User: The target is an Ig-like C2-type domain of the muscle M-line assembly protein unc-89 from Caenorhabditis elegans.

Target sequence: PDFLQPVKPAVVTVGETAVLEGKISGKPKPSVKWYKNGEELKPSDRVKIENLDDGTQRLTVTNAKLDDMDEYRCEASNEFGDVWSDVTLT

Starting nanobody, numbered sequentially along the chain: QVQLQESGGGLVQAGGSLRLSCAASGRTDSIRATAWFRQTPGKEREFVAAINKGGILILYADSVKGRLTISRGNAKNTVSLQMNVLKPDDTAVYYCAADVDLGGIREWYWGQGTQVTVSS

All structures and binding outcomes here are computed predictions, not measurements.

Give me a call on Ile56Thr: keep, cut, or indifferent?

Advisor: Indifferent; predicted binding is about flat, so the starting design remains the running best. In the binder's CDR2, Ile56 lies against target Val7, Lys8, Pro9 and Val87. The smaller threonine retains only Val87 and the backbone hydrogen bond to target Ala10, suggesting that the lost contacts contribute little.

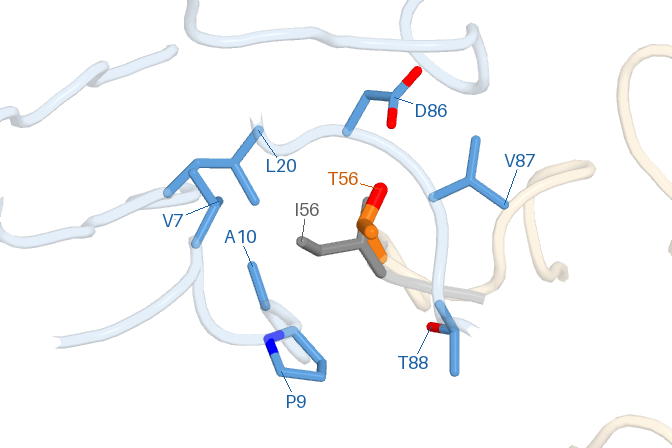
Ile56Thr near target Pro9, Ala10 and Val87, with the old side chain gray, the new one orange and target residues blue. Each close-up shows one of several predicted models, with close polar atoms joined by dashes; the description keeps to bonds found in a majority of the models.

User: If we introduce Ile56Phe, should we expect the binder to improve?

Advisor: Yes, a large improvement is expected, and this mutant becomes the running best. The ring leaves target Val7 and Lys8, keeps Pro9 and Val87, and reaches Leu20, Glu71 and Tyr72. It probably fills a largely hydrophobic patch that isoleucine cannot span. Binder Asn52 also gains a hydrogen bond to target Glu71.

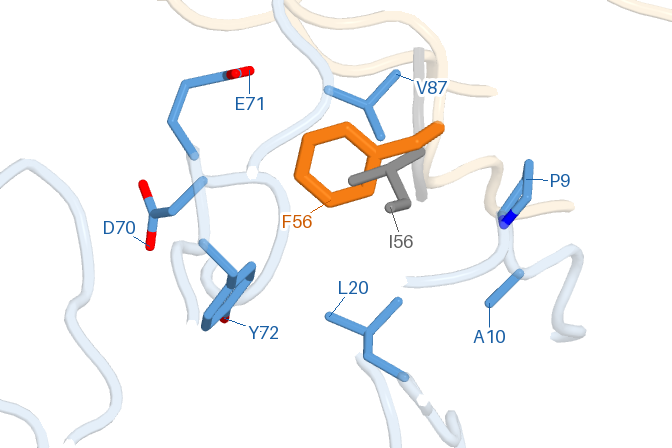
Ile56Phe with target Pro9, Leu20, Glu71, Tyr72 and Val87.

User: I only have budget for mutants predicted to bind better. Does Arg32Lys with Ile58Met qualify?

Advisor: It doesn't; predicted binding is essentially unchanged, and neither replacement is kept. Arginine and lysine at CDR1 position 32 both just graze target Met69 and Glu71. In CDR2, Met58 preserves isoleucine's contact with target Val11 and its backbone hydrogen bonds to Ala10 and Val12.

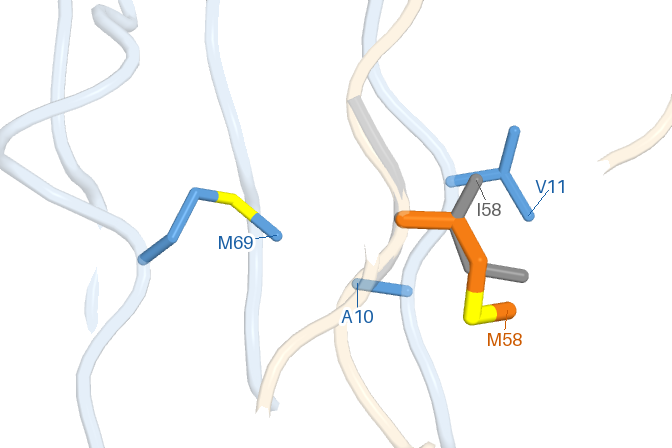
Ile58Met beside target Ala10, Val11 and Met69.

User: I'd welcome your opinion on whether Leu57Met pushes the predicted affinity up or down.

Advisor: Down, in the prediction, so Leu57 stays. This CDR2 leucine nestles against target Ala10, Met69 and Tyr72. Methionine keeps Met69 and Tyr72 but loses Ala10, perhaps because its unbranched side chain fills the space less snugly.

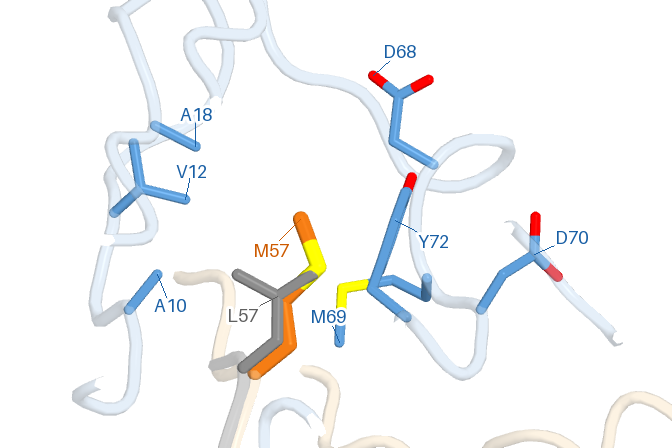
Leu57Met among target Ala10, Met69 and Tyr72.

User: State how Arg106Ser alters the modelled interaction between the binder and the target.

Advisor: The modelled interaction is greatly diminished, so Arg106 stays. This CDR3 arginine forms a salt bridge with target Asp70, whereas the short, uncharged serine makes no lasting contact. Binder Arg32 picks up a bridge to Asp70, apparently without making up the loss. Binder Lys53 also loses its backbone hydrogen bond to target Glu71, and binder Phe37 leaves target Leu66.

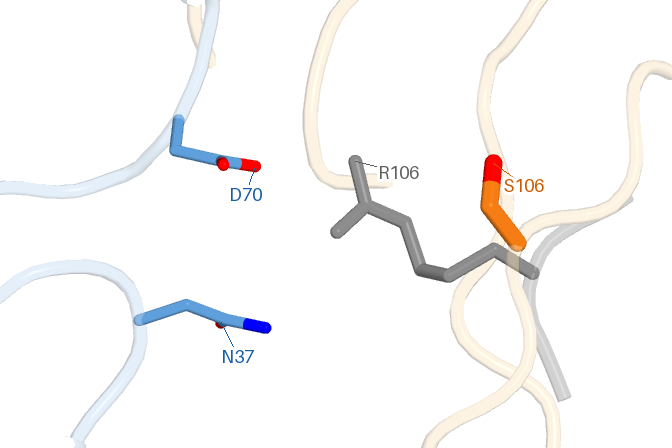
Arg106Ser with target Asn37 and Asp70.

User: Is Lys53Tyr with Leu59Asn a neutral change as far as predicted binding goes?

Advisor: No, it's predicted to be highly detrimental, and both are discarded. In the running best's CDR2, Lys53 rests against target Glu71, while Leu59 sits among target Val12, Thr13, Val14, Ala64, Lys65, Leu66 and Met69. The mutant cannot be placed reliably on the target. Losing a positive charge beside glutamate or putting a polar amide in a greasy site could each be responsible.

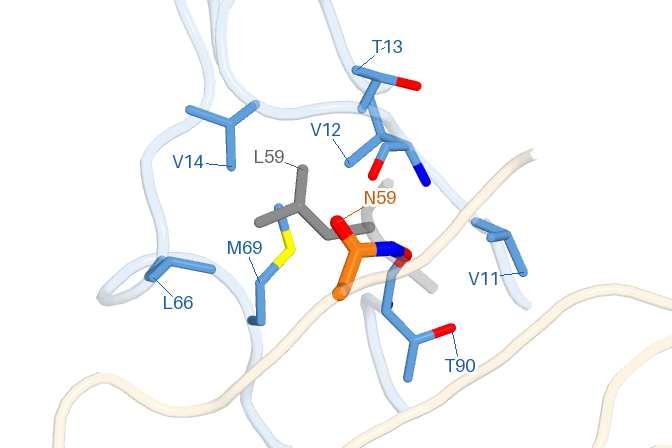
Leu59Asn with target Val12, Val14, Leu66 and Met69.

User: Give me a call on Leu57Ile: keep, cut, or indifferent?

Advisor: Cut; predicted binding worsens. Isoleucine holds target Met69 and Tyr72 and adds Leu20 and Val87, but, like methionine, it loses Ala10. Binder Gly54 also gives up its backbone hydrogen bond to target Glu71. Leucine's particular shape seems to matter more here than extra hydrophobic neighbors.

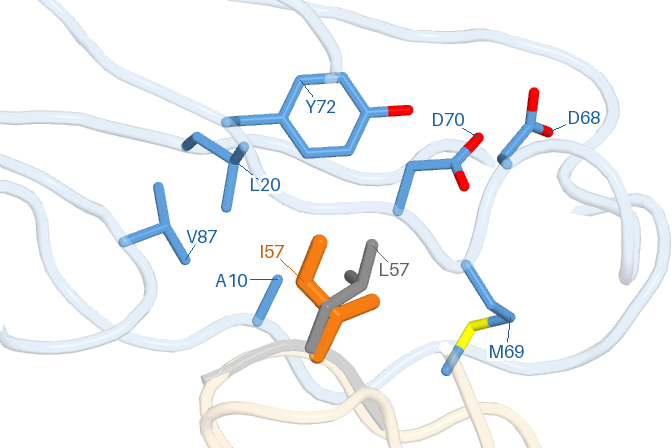
Leu57Ile among target Ala10, Leu20, Met69, Tyr72 and Val87.

User: If we introduce Arg32Pro and Leu59Glu, should we expect the binder to improve?

Advisor: No, expect a steep decline; neither is kept. Binder Arg32 only skims the target in the running best, while Leu59 is surrounded by residues such as target Val12, Val14 and Met69. The mutant has no dependable binding geometry. Burying a negative charge there is a plausible cause, though proline could also distort CDR1.

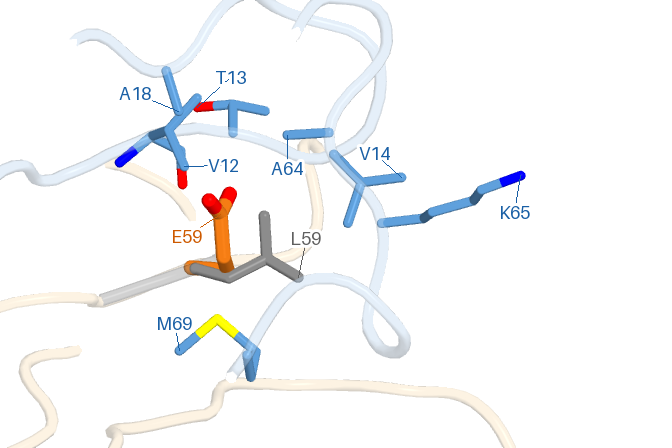
Leu59Glu overlaid on the running best's pose, near target Val12, Val14, Lys65 and Met69.

User: Does Ile58Met with Trp108Phe qualify for my budget of predicted improvements?

Advisor: It qualifies; predicted binding goes up, and this is the new running best. Met58 keeps isoleucine's contacts, and the smaller Phe108 in CDR3 still touches target Leu66. Elsewhere, binder Arg32 gains a salt bridge to target Asp70, but binder Phe37, Phe47 and Leu59 lose Leu66, and binder Asp99 approaches the like-charged target Asp67. These mixed changes don't clearly explain the gain, and neither replacement can be credited alone.

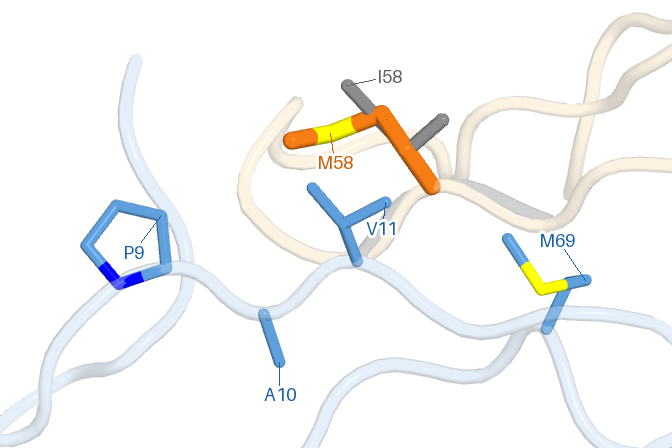
Ile58Met with target Pro9, Ala10, Val11 and Met69.

User: In your opinion, does Lys53Ser push the predicted affinity up or down?

Advisor: Sharply down, by the prediction, so Lys53 stays. The lysine lies along target Glu71 and hydrogen-bonds to it through its own backbone, whereas serine hardly reaches that residue. A long, positive side chain probably suits this acidic spot and helps hold the loop in place.

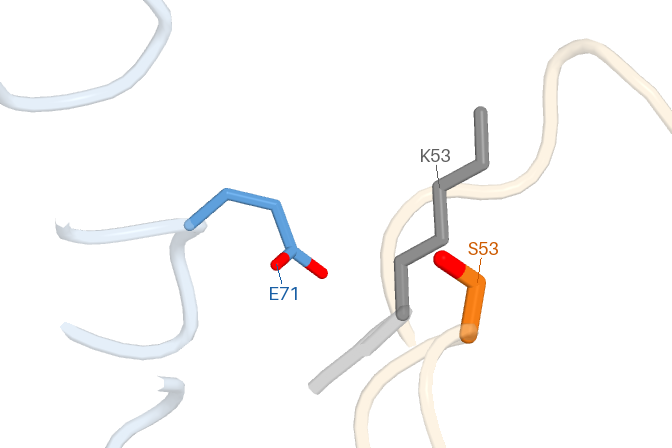
Lys53Ser beside target Glu71.

User: State how Arg32Lys with Lys53Ser alters the modelled interaction.

Advisor: It is much weaker in the model, and the running best stands. Lys32 fails to reproduce arginine's salt bridge with target Asp70. Ser53 hydrogen-bonds to target Glu71 this time, but lacks lysine's packing, and binder Asn52 loses its own bond to Glu71. Lys53Ser is already costly alone, so the effect of Arg32Lys is unclear.

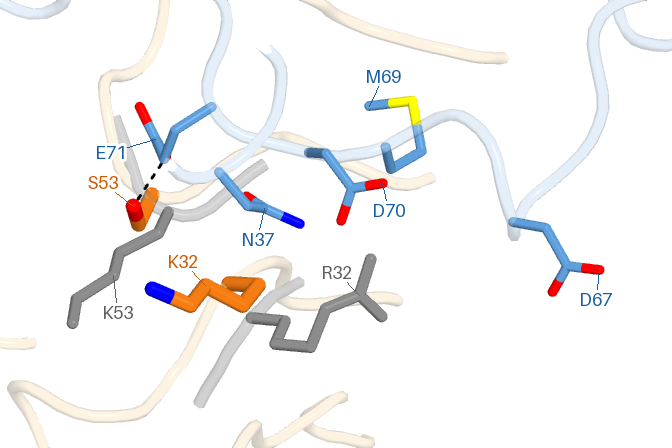
Arg32Lys and Lys53Ser with target Asn37, Met69, Asp70 and Glu71.

User: Is Lys53Ser with Asp99Asn neutral for predicted binding?

Advisor: No, it's predicted to be detrimental, and neither is kept. Asn99 in CDR3 removes the like-charge pairing with target Asp67 and makes no stable contact of its own. Ser53 hydrogen-bonds to target Glu71 without lysine's packing, and binder Arg32 loses its bridge to Asp70. The decline is milder than with Lys53Ser alone, so relieving the repulsion may help.

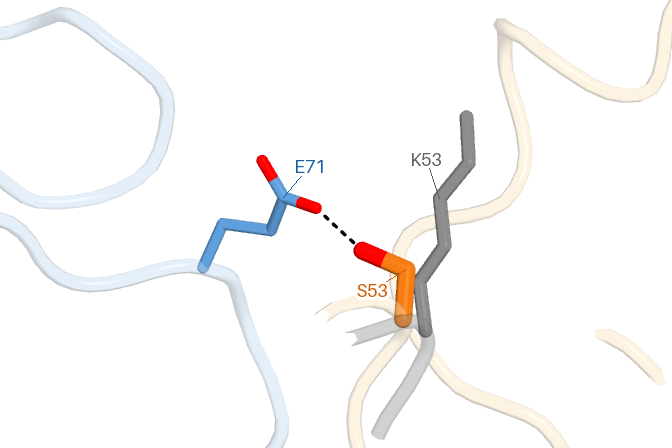
Lys53Ser next to target Glu71.

User: Give me a call on Arg32Ile with Phe56Ile: keep, cut, or indifferent?

Advisor: Cut; predicted binding worsens greatly. Ile32 cannot form arginine's salt bridge with target Asp70. Ile56 returns to target Val7 and Lys8, abandoning the ring's contacts with Glu71, Tyr72 and Thr88. That undoes an earlier large gain and probably contributes, although both replacements remove interactions.

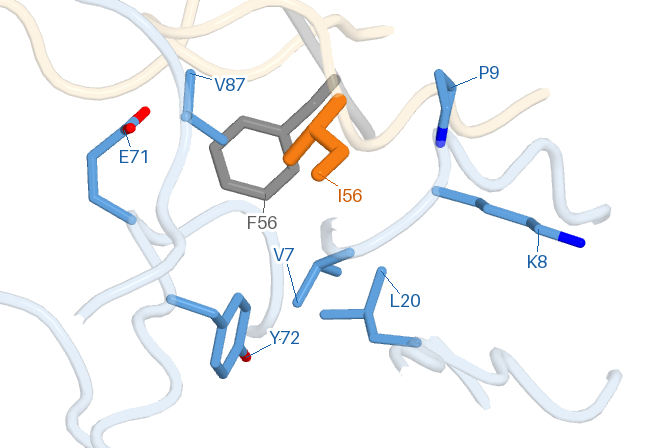
Phe56Ile with target Val7, Lys8, Pro9, Glu71, Tyr72 and Val87.

User: If we introduce Met58Lys and Leu59Trp, should we expect the binder to improve?

Advisor: No, expect a large decline, so both are dropped. In the running best, Met58 lies on target Val11 and Leu59 fits among Val12, Val14, Ala64, Lys65 and Met69. No trustworthy arrangement emerges for the mutant complex. Tryptophan may be too bulky for leucine's site, or lysine may be a poor partner for Val11.

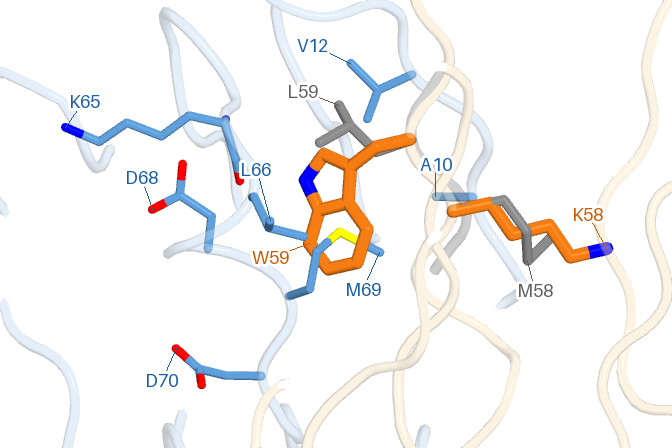
Met58Lys and Leu59Trp overlaid on the running best's pose, near target Ala10, Val12, Lys65 and Met69.

User: With my budget limited to predicted gains, does Phe56Val qualify?

Advisor: It doesn't; predicted binding falls a long way, and Phe56 stays. Valine retains target Pro9, Val87 and the backbone bond to Ala10, but loses Glu71, Tyr72 and Thr88. Being hydrophobic is apparently not enough without the ring's reach.

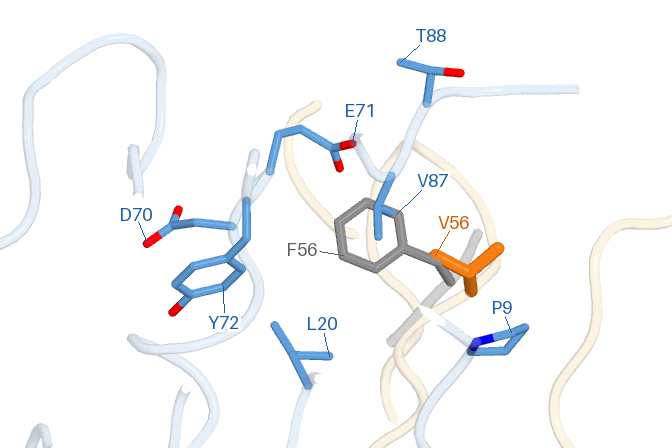
Phe56Val with target Pro9, Glu71, Tyr72, Val87 and Thr88.

User: I'd welcome your opinion on whether Ile51Thr with Phe56Trp moves the predicted affinity up or down.

Advisor: Up, in the prediction, making this mutant the running best. Trp56 keeps target Pro9, Glu71, Tyr72 and Val87, trades Thr88 for Leu20 and Leu89, and adds a hydrogen bond to Glu71, for which its ring NH is well suited. CDR2 position 51 only brushes target Met69 with either residue. Tryptophan is therefore the likelier contributor, though it is never tested alone.

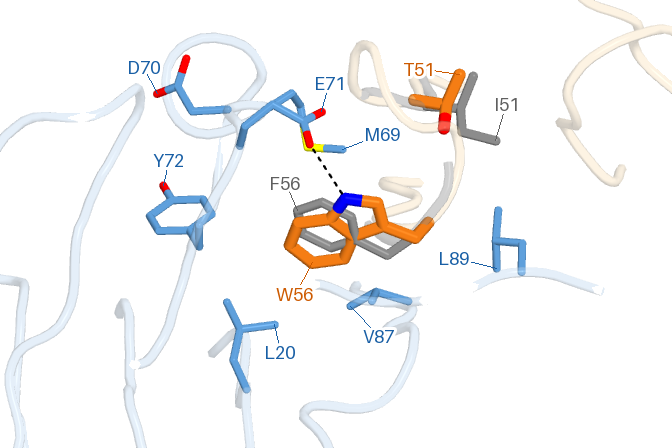
Ile51Thr and Phe56Trp with target Leu20, Met69, Glu71, Tyr72, Val87 and Leu89.

User: State how Asn52Glu with Phe108His alters the modelled interaction.

Advisor: The modelled interaction is severely diminished, and neither is kept. In the running best, CDR2's Asn52 hydrogen-bonds to target Glu71 and the backbone of Asp70, while Phe108 touches target Leu66. The mutant's placement is too uncertain to read contacts from. Glutamate would probably be repelled by those acidic residues, and histidine is a more polar partner for Leu66, so either could contribute.

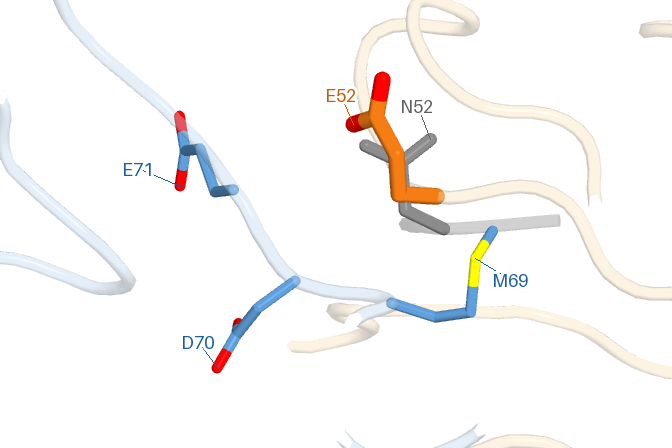
Asn52Glu beside target Met69, Asp70 and Glu71.

User: Is Leu59Ile a neutral change as far as predicted binding goes?

Advisor: No, it's predicted to be very detrimental, so Leu59 stays. Isoleucine keeps target Val12, Val14, Ala64, Lys65 and Met69, losing only Thr13, and binder Arg32 comes near the like-charged target Lys36. These modest changes don't fully explain so large a drop. Branching next to the backbone may fit this site poorly.

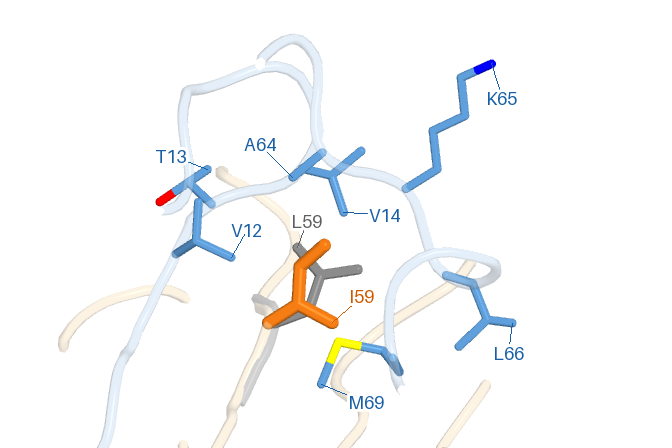
Leu59Ile among target Val12, Thr13, Val14, Ala64, Lys65 and Met69.

User: Which design is best overall, and what does this target want from a binder?

Advisor: The best design carries Ile51Thr, Ile56Trp, Ile58Met and Trp108Phe. It has a confidently modelled interface and is predicted to bind far better than the starting nanobody.

Its sequence is: QVQLQESGGGLVQAGGSLRLSCAASGRTDSIRATAWFRQTPGKEREFVAATNKGGWLMLYADSVKGRLTISRGNAKNTVSLQMNVLKPDDTAVYYCAADVDLGGIREFYWGQGTQVTVSS

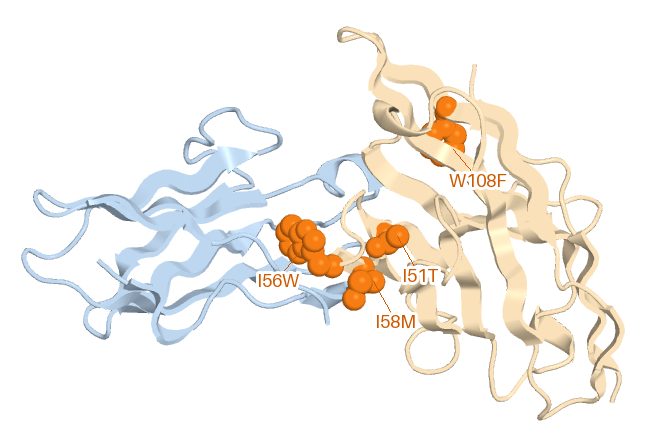
The final complex, with the target pale blue, the binder pale orange and side chains that differ from the start as orange spheres.

The predictions favor an interface carried mainly by CDR2, with the backbone of binder residues 56, 58 and 60 pairing against target Ala10, Val12 and Val14. They favor a large aromatic at binder position 56, reaching target Tyr72 and its hydrophobic neighbors, and leucine specifically at 57 and 59. Position 58 accepts isoleucine or methionine against target Val11, and 108 accepts tryptophan or phenylalanine against target Leu66.

Around target Asp70 and Glu71, the predictions favor hydrogen-bond donors and positive charge: binder Asn52, Lys53 and arginines. Arg106 matters when tested, although Arg32 supplies the salt bridge to Asp70 in the final model.

They argue against small side chains at binder position 56, serine at 53 or 106, and even conservative replacements of Leu57 or Leu59. Polar, charged or bulky residues at 59 and an acid at 52 also look best avoided, though that evidence comes only from paired replacements.